Fitting a nanobody to a helix and loop of an Ambispora protein

How does a binder hold a surface that offers little to bury? The site on this target, 5388_t:CDS:1 from Ambispora, centres on a loop running into a helix, where small side chains and exposed backbone lie beside modest hydrophobic patches and a positive charge. A partner has to combine close packing with well-aimed hydrogen bonds. All structures and outcomes here are computed, with each edit's effect inferred from a predicted interface rather than measured.

The target sequence is: MSFRLPYLLPIVTLIHSPTCATSIKALNILKSAKTASLDAFDIDIIDCTQQEVTKDQLVTIAEYLGNDFKQVLKKSSEDINSTVVQEKNTQNRSHEKIGEEFMPKTVDQFVNLVKGNPWSLRPPILVDWNKGHAMAVRQPEKINDFLIDLGYMRK

The starting binder, a nanobody of 125 residues, is: QVQLVESGGGSVQAGGSLRLSCAASGSTSSIDAMGWFRQAPGKEREGVAALFPDVDYTYYADSVKGRFTVSLDNAKNTVYLQMNSLKPEDTALYYCAATTNLTDDLLDPDSYSYWGQGTQVTVSA

A model of the two together, with the target as the first chain:
């Protein structure tokens, strides 16, 4: 029987918001998956309401997501002529969204947008920096498939 | 199809405690999240506490953290808000809210579909 130190385990990073329902469900599924895998990986949490996601991390996330990188932005469905669309009755920055015509078309535009508007990033985002995979989590139950594909869980 | 009825409001001196109740009826098995909100005169409705029963998760606004506790009695379909160390700033009309399939912000009033009529809490200096 081999002994493994916890800090040597693969790390799955969750870019997380503690006030976002989908992100809370995602974290719960990750914790359950860690237990079910007999601790085959560690969970790293970036609370994007308290910590900035760095420029290098944003570039890497966008590269991993490819054509899907726009899915990690809070996008308005309305044709409104501004970078940030403030929904009615918003003292809460979680209502802010990116106007349709300001959606980035390149990774550089994406990174600049998020660095200038950190609240525009839409958690949860799952990232494996070592294996080079990311997921814009919309259906938290899909997290198990992601972990299986990474080899951290059995079917 | 969900009906919510709050109770337990009243007047209390600063430093006192109150327990609010929210009884849910109707299609309660479809409820994904429940929350407490409040509105002081001349102010916007704000989130106070939220509860996600299926994942045993609770969240509190910074202004009430450590003083307020939300809990659920499944047998009675009733959510409680225990309010301790009350301050005059806590004076407001308190609302219970519920919704199905919550994907957005837990403390955003716009995320919730069902509302009670509210119960008044008044805290005197």
């Amino acid at each position: 029987m081999s002994f493994r130190l916890p800090y040597l385990l693969p790390i799955v990073t969750l870019i997380h918001s503690p006030t976002c329902a989908t992100s809370i469900k995602a974290l719960n599924i990750l914790k359950s998956a860690k237990t079910a895998s007999l601790d085959a990986f560690d969970i790293d949490i970036i609370d994007c309401t308290q910590q900035e996601v760095t420029k290098d991390q944003l570039v890497t996330i966008a590269e991993y997501l490819g054509n899907d990188f726009k899915q990690v932005l809070k996008k308005s469905s309305e044709d409104i002529n501004s970078t940030v669309v403030q929904e009615k009755n918003t003292q809460n920055r979680s209502h802010e969204k990116i106007g349709e015509e300001f959606m980035p078309k390149t990774v550089d535009q994406f990174v600049n947008l998020v660095k200038g508007n950190p609240w525009s990033l839409r958690p949860p985002i799952l990232v494996d920096w070592n294996k080079g995979h990311a997921m814009a989590v919309r259906q938290p139950e899909k997290i198990n498939d992601f972990l299986i594909d990474l080899g951290y869980m059995r079917k | 199809q969900v009906q919510l009825v709050e109770s337990g409001g009243g007047s209390v001196q600063a430093g006192g405690s109150l327990r609010l109740s929210c009884a849910a009826s109707g299609s309660t098995s479809s409820i994904d999240a429940m929350g407490w909100f409040r509105q002081a005169p001349g102010k916007e409705r704000e989130g106070v506490a939220a509860l996600f029963p299926d994942v045993d998760y609770t969240y509190y606004a910074d202004s009430v953290k450590g003083r307020f506790t939300v809990s659920l009695d499944n047998a009675k379909n009733t959510v409680y808000l225990q309010m301790n160390s009350l301050k005059p700033e806590d004076t407001a009309l308190y609302y219970c809210a519920a919704t199905t399939n919550l994907t957005d912000d837990l403390l955003d009033p716009d995320s919730y579909s069902y509302w009670g009529q509210g119960t008044q809490v008044t805290v005197s200096a």

Numbering runs sequentially along each chain, without an antibody numbering scheme. The target's loop includes P18, T19 and C20, and its helix includes A21, T22, I24, K25 and N28, with K88, S94 and H95 at the edge of the site. The binder reaches them with D32 in CDR1, residues 52 to 59 in CDR2, and CDR3 from about residue 102 onward. Every edit is to the binder, and each design is compared with the parent sequence, meaning the best one so far.

Does the D105L design bind more tightly or more loosely than the parent sequence? More loosely, by the prediction. In CDR3, D105 packs against the target's S94 and hydrogen bonds to it. Leucine keeps the packing and reaches T19, but its side chain cannot hydrogen bond. A hydrocarbon probably makes a poor neighbour for these hydroxyl-bearing residues, and the edit is dropped.

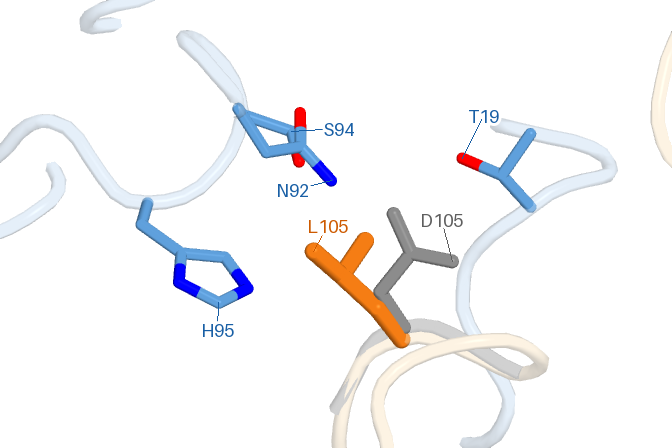
D105L is shown near the target's T19, S94 and H95, with the old side chain gray, the new one orange and target residues blue. Throughout, dashed lines are the polar contacts of just the one model drawn; the text counts only contacts that most of the models share.

Does D32Y+L102I leave binding unchanged? No, predicted binding falls sharply, and the design cannot be placed reliably on the target. In the parent sequence, D32 forms a salt bridge with the target's K25, while L102 rests on A21 and bonds to K25 through its backbone. Tyrosine removes the negative charge, and isoleucine moves a branch next to the backbone. The lost charge is a plausible cause, but the edits cannot be separated.

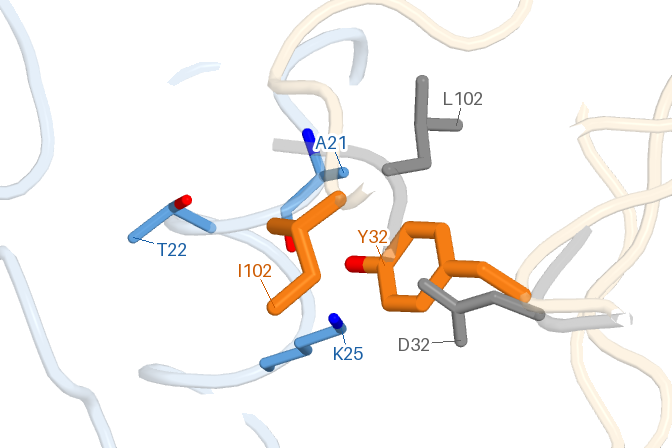
D32Y+L102I is laid onto the parent pose beside the target's A21, T22 and K25.

Is Y57W a gain-of-affinity edit? No, it greatly reduces predicted affinity and leaves the binding position uncertain. Y57 in CDR2 does two jobs, hydrogen bonding to the backbone of the target's P18 and packing on I24. Tryptophan is also aromatic, but it is larger and its hydrogen-bond donor sits elsewhere, so it probably cannot do both.

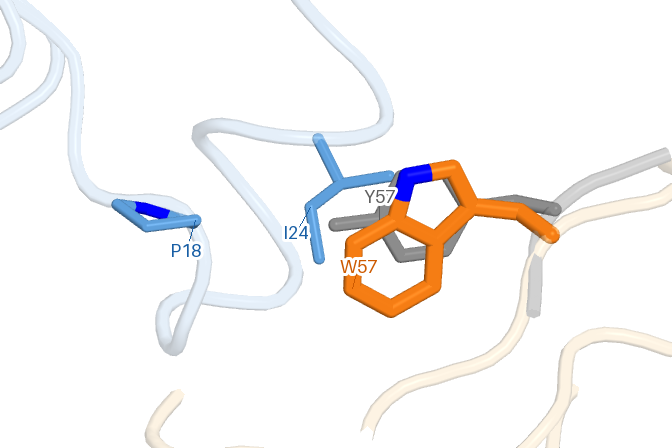
Y57W is shown with the target's P18 and I24.

Does L102M+L106I tighten or loosen the hold? It is predicted to tighten it. M102 stays on the target's A21, although the backbone bond to K25 is absent in this model. I106 keeps leucine's backbone bond with T19 and its packing on T19 and I24, and adds A21. Reshaped hydrophobic side chains may fit the start of the helix more closely, though neither edit can claim the gain alone. Both pass into the parent sequence.

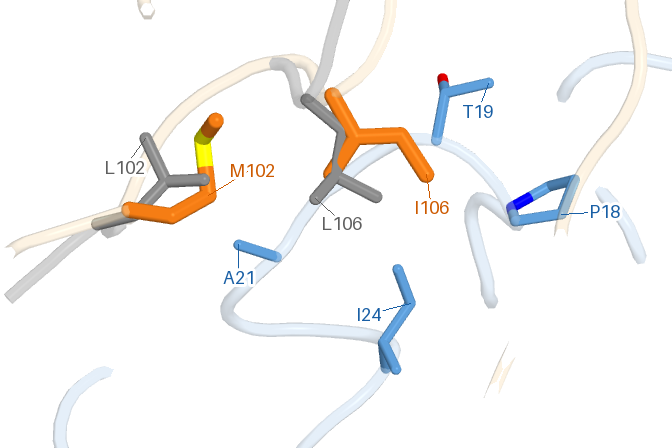
L102M+L106I is shown with the target's P18, T19, A21 and I24.

Is binding the same after Y57L+Y59E? No, it is expected to drop steeply, and no trustworthy complex emerges. These CDR2 tyrosines cover the target's P18, with Y57 also on I24 and Y59 on T19. Leucine cannot supply the hydroxyl for bonding to the P18 backbone, and glutamate brings a charge where a ring lay against proline. Either could be costly, so the parent sequence stands.

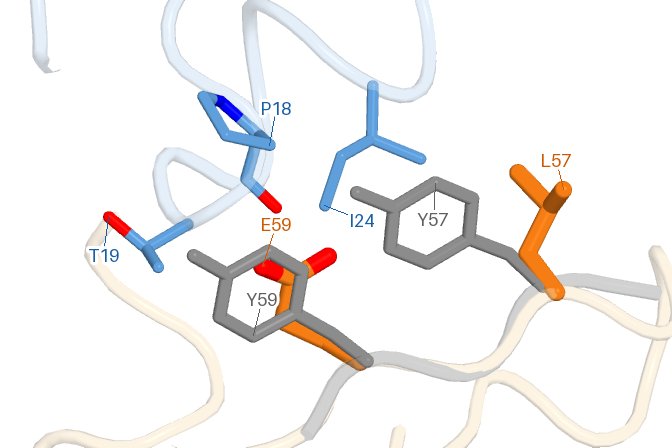
Y57L+Y59E is laid onto the parent pose near the target's P18, T19 and I24.

Does Y59R+D108N improve affinity? No, computed affinity is far lower, with the pose in doubt. D108, which initially bonded to the target's H95, now only grazes S94 and H95. Y59 still packs on P18 and T19, so exchanging its ring for a flexible, charged arginine looks the likelier cause, though that remains an inference.

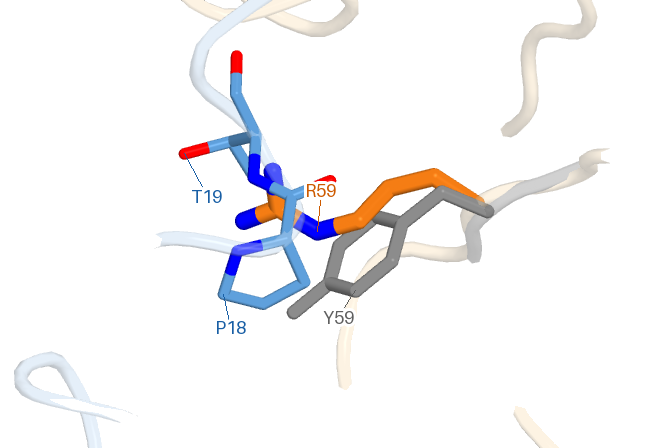
Y59R is laid onto the parent pose beside the target's P18 and T19.

Would V55E+T103Y bind more tightly or more loosely? Much more loosely, according to the model, which finds no dependable arrangement. V55 in CDR2 packs on the target's N28, and T103 in CDR3 at this stage just brushes A21 and T22. Glutamate adds charge at a small packing contact, while tyrosine may be too bulky so near the helix. We cannot tell which matters more.

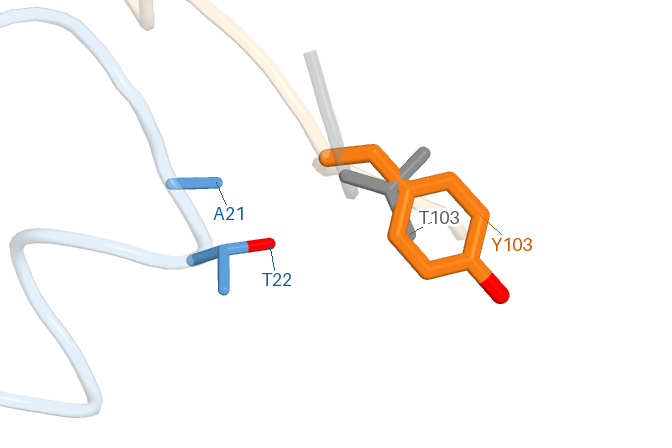
T103Y is laid onto the parent pose next to the target's A21 and T22.

Does N101S+D105E leave binding as it was? No, predicted binding goes up. Neither asparagine nor serine at 101 makes a lasting contact with the target. D105 has only a faint contact with T19 in this parent sequence, whereas E105 packs against it and forms a hydrogen bond. Glutamate's extra methylene plausibly supplies the reach, although S101 could help by shaping CDR3. Both edits are carried forward.

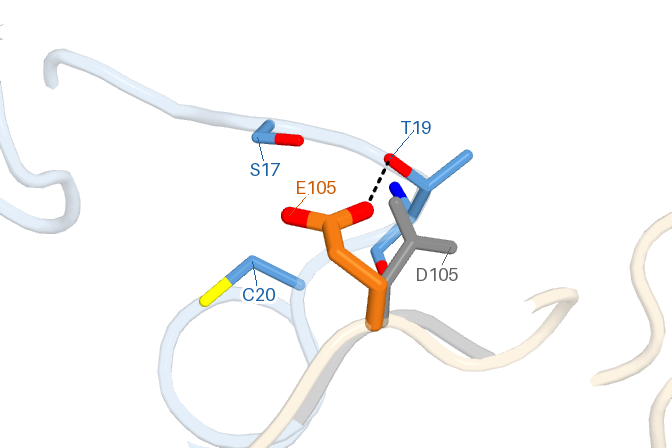
D105E is shown with the target's S17, T19 and C20.

Is there affinity to be gained from Y59F+I106A? No, the prediction is a large loss, without a reliable pose. Phenylalanine keeps the ring that lies on the target's P18 and T19 and removes only the hydroxyl. Alanine removes most of the side chain that covers T19, A21 and I24. That lost packing seems the more serious change, but Y59F is not tested alone.

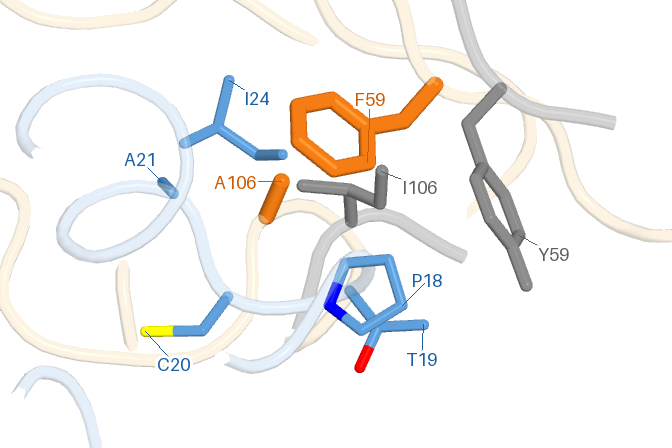
Y59F+I106A is shown with the target's P18, T19, A21 and I24.

Does E105D+D110Y bind more tightly or more loosely than the parent sequence? Far more loosely, in the calculation. D105 still hydrogen bonds to the target's T19, but trades packing on T19 for packing and a hydrogen bond at S94. Further along CDR3, D110 lies against K88 and H95, while tyrosine keeps only H95. Losing an acid near a lysine may hurt, but these modest shifts do not fully explain so large a fall.

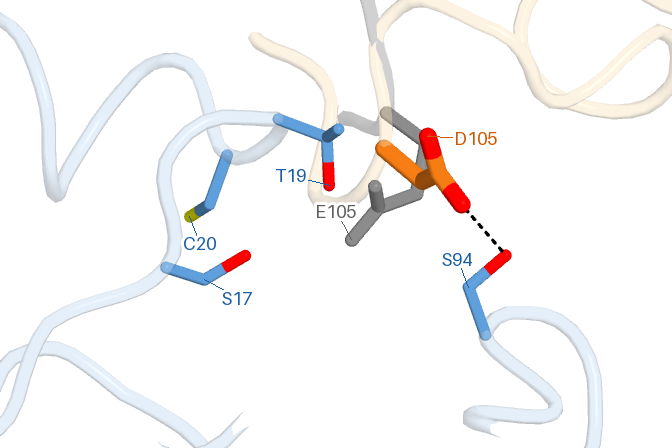
E105D is shown with the target's S17, T19, C20 and S94.

Does F52L leave binding unchanged? No, modelled binding improves. In the parent sequence, F52 of CDR2 lies on the target's A21 and K25. Leucine keeps A21 and packs on I24 instead of K25. A smaller, branched side chain probably nests better against this aliphatic patch than a flat ring does. This edit earns the gain on its own and joins the parent sequence.

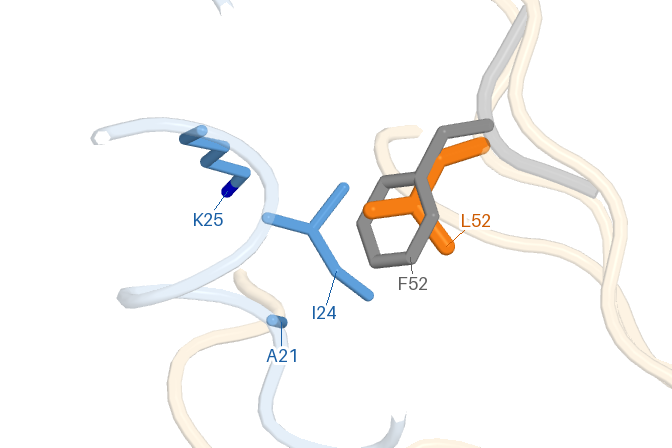
F52L is shown with the target's A21, I24 and K25.

Is T103P a gain-of-affinity edit? No, it reduces predicted affinity. In the current parent sequence, the T103 backbone bonds to the target's T22. Proline instead packs on A21 and makes a backbone bond there. Nearby, the backbone bonds from M102 to K25 and from D104 to A21 disappear, as does E105's packing on T19. The binder's D54 gains a salt bridge with K25, and M102 packs on T22 and K25, yet these apparently do not compensate. Proline's rigid ring and missing amide hydrogen probably disturb how CDR3 lines up with the helix.

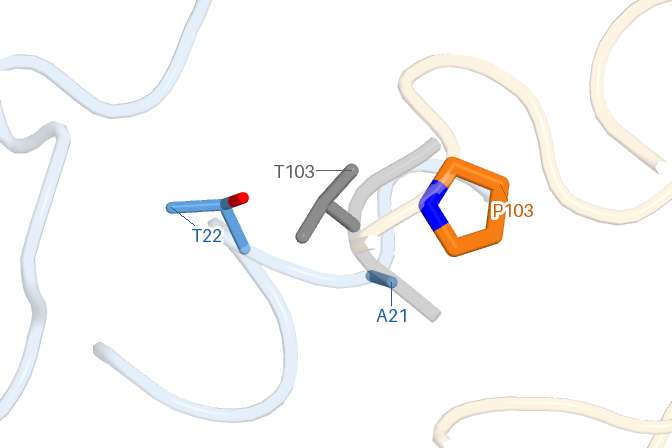
T103P is shown beside the target's A21 and T22.

Does Y59W make for a tighter or a looser complex? A looser one is predicted. Tyrosine covers the target's P18 and T19, whereas tryptophan keeps only T19. The binder's L107 picks up packing on T19 as E105 loses it. The larger ring seems to rearrange its neighbours while giving up the proline, so tyrosine stays.

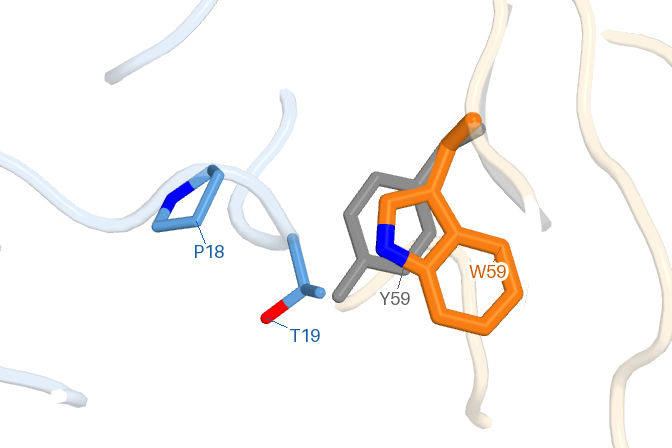
Y59W is shown with the target's P18 and T19.

Can D104L+I106L be made without changing binding? No, computed binding goes down substantially. D104's backbone bond with the target's A21 vanishes, and leucine merely skims T19, C20 and A21. L106 keeps the T19 backbone bond and packing on T19 and A21, but loses I24. The backbone bonds from M102 to K25 and T103 to T22 also go, along with E105's packing on T19. As with T103P, D54 pairs with K25 and M102 packs on T22 and K25. In both designs, new side-chain contacts seem a poor exchange for the original backbone bonds.

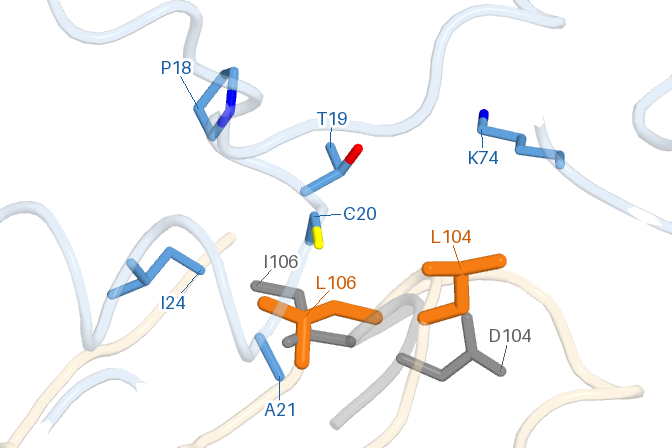
D104L+I106L is shown with the target's T19, C20, A21 and I24.

Does Y59W+D104Q raise affinity? No, affinity is expected to fall. W59 again loses the target's P18, and the binder's L107 again meets T19. Q104 preserves the backbone bond with A21, so that bond does not strictly need aspartate. Since Y59W alone is also predicted to weaken binding, it could account for this result, and glutamine brings no evident rescue.

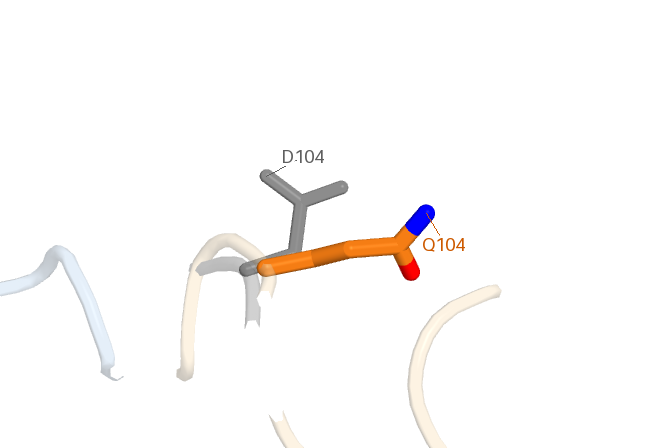
D104Q is shown with no target residue close enough to be drawn.

Does L52F+T103P bind more tightly or more loosely? Much more loosely, the model suggests, and its placement is unreliable. The edits replace the leucine that fits the target's A21 and I24 and put proline where the backbone bonds to T22. Each is the less favored choice in an earlier single-edit comparison, so their costs plausibly accumulate.

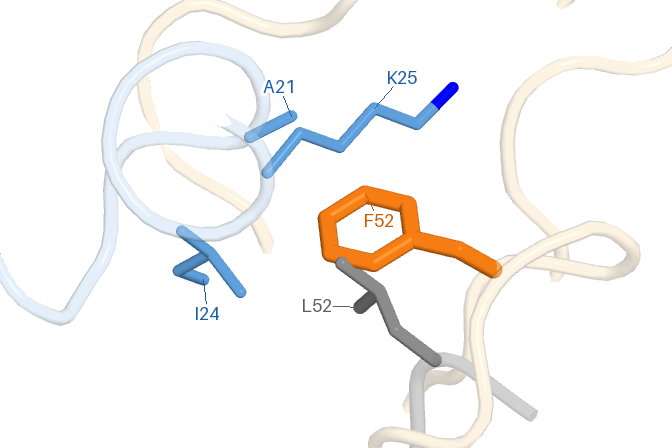
L52F is shown with the target's A21, I24 and K25.

Does L52R+E105N leave binding intact? No, predicted binding drops heavily, and no convincing pose is found. Arginine brings a positive charge to the target's hydrophobic A21 and I24, close to the positive K25. Asparagine is shorter than glutamate and uncharged, and may miss the hydrogen bond and packing at T19. Both are reasonable suspects, and neither edit is kept.

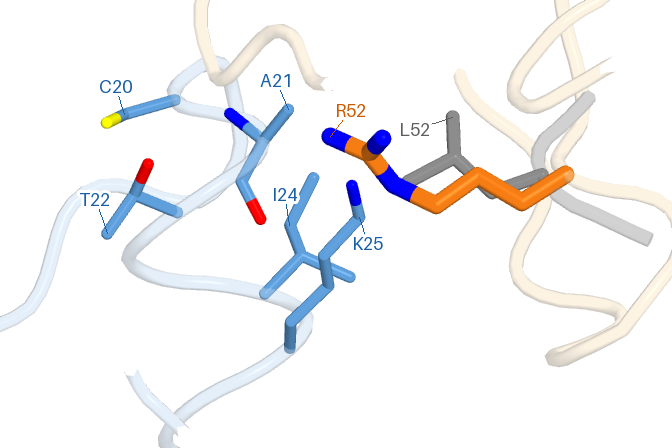
L52R is laid onto the parent pose near the target's A21, I24 and K25.

Is D110N a gain-of-affinity edit? No, predicted affinity is about the same. D110 by now only glances off the target's K88, and asparagine makes no persistent contact. The charge seems dispensable at this edge in the present design, and the parent sequence is retained.

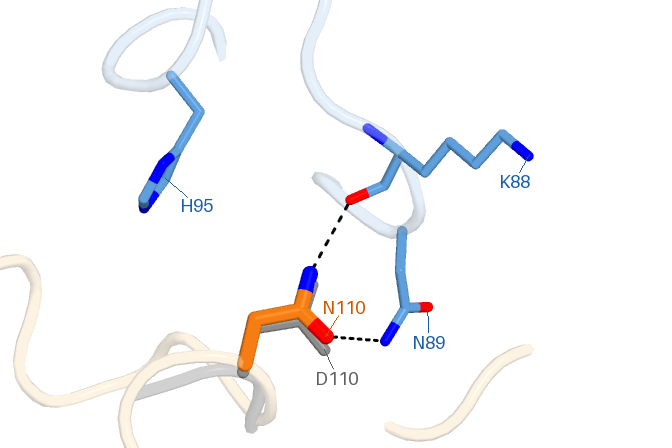
D110N is shown with the target's K88, N89 and H95.

The best design overall carries F52L+N101S+L102M+D105E+L106I. It has a confidently modelled interface and is predicted to bind far better than the starting nanobody.

Its sequence is: QVQLVESGGGSVQAGGSLRLSCAASGSTSSIDAMGWFRQAPGKEREGVAALLPDVDYTYYADSVKGRFTVSLDNAKNTVYLQMNSLKPEDTALYYCAATTSMTDEILDPDSYSYWGQGTQVTVSA

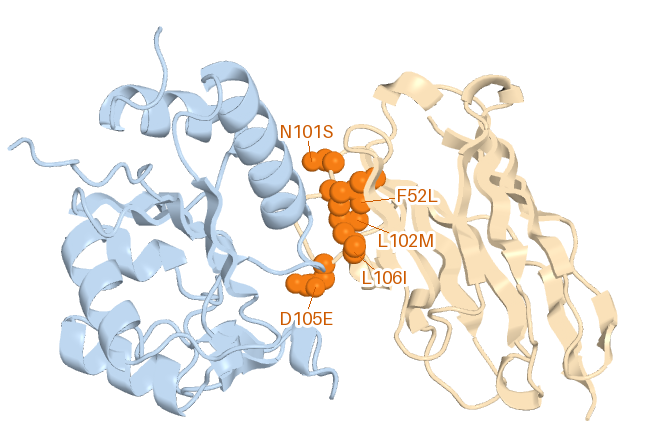
The final complex is shown with the target pale blue, the binder pale orange and the side chains that differ from the start as orange spheres.

What, then, does this target want? The predictions favor aliphatic packing on its A21 and I24, with leucine at binder position 52 and the pair M102 and I106. They favor keeping tyrosines at 57 and 59 over the target's P18, the first bonding to its backbone and the second also covering T19. At 105 they favor a polar side chain long enough to reach T19, supplied here by glutamate. D32 against K25 and V55 against N28 remain throughout, although neither is tested alone.

The predictions also favor a CDR3 whose backbone at 102, 103, 104 and 106 can bond to the target's K25, T22, A21 and T19, respectively. They argue against proline at 103, tryptophan at 57 or 59, and leucine at 105. Less directly, since the evidence comes from paired edits, they discourage charge at the packing positions, a small residue at 106, tyrosine at 103 or 110, and leucine at 104.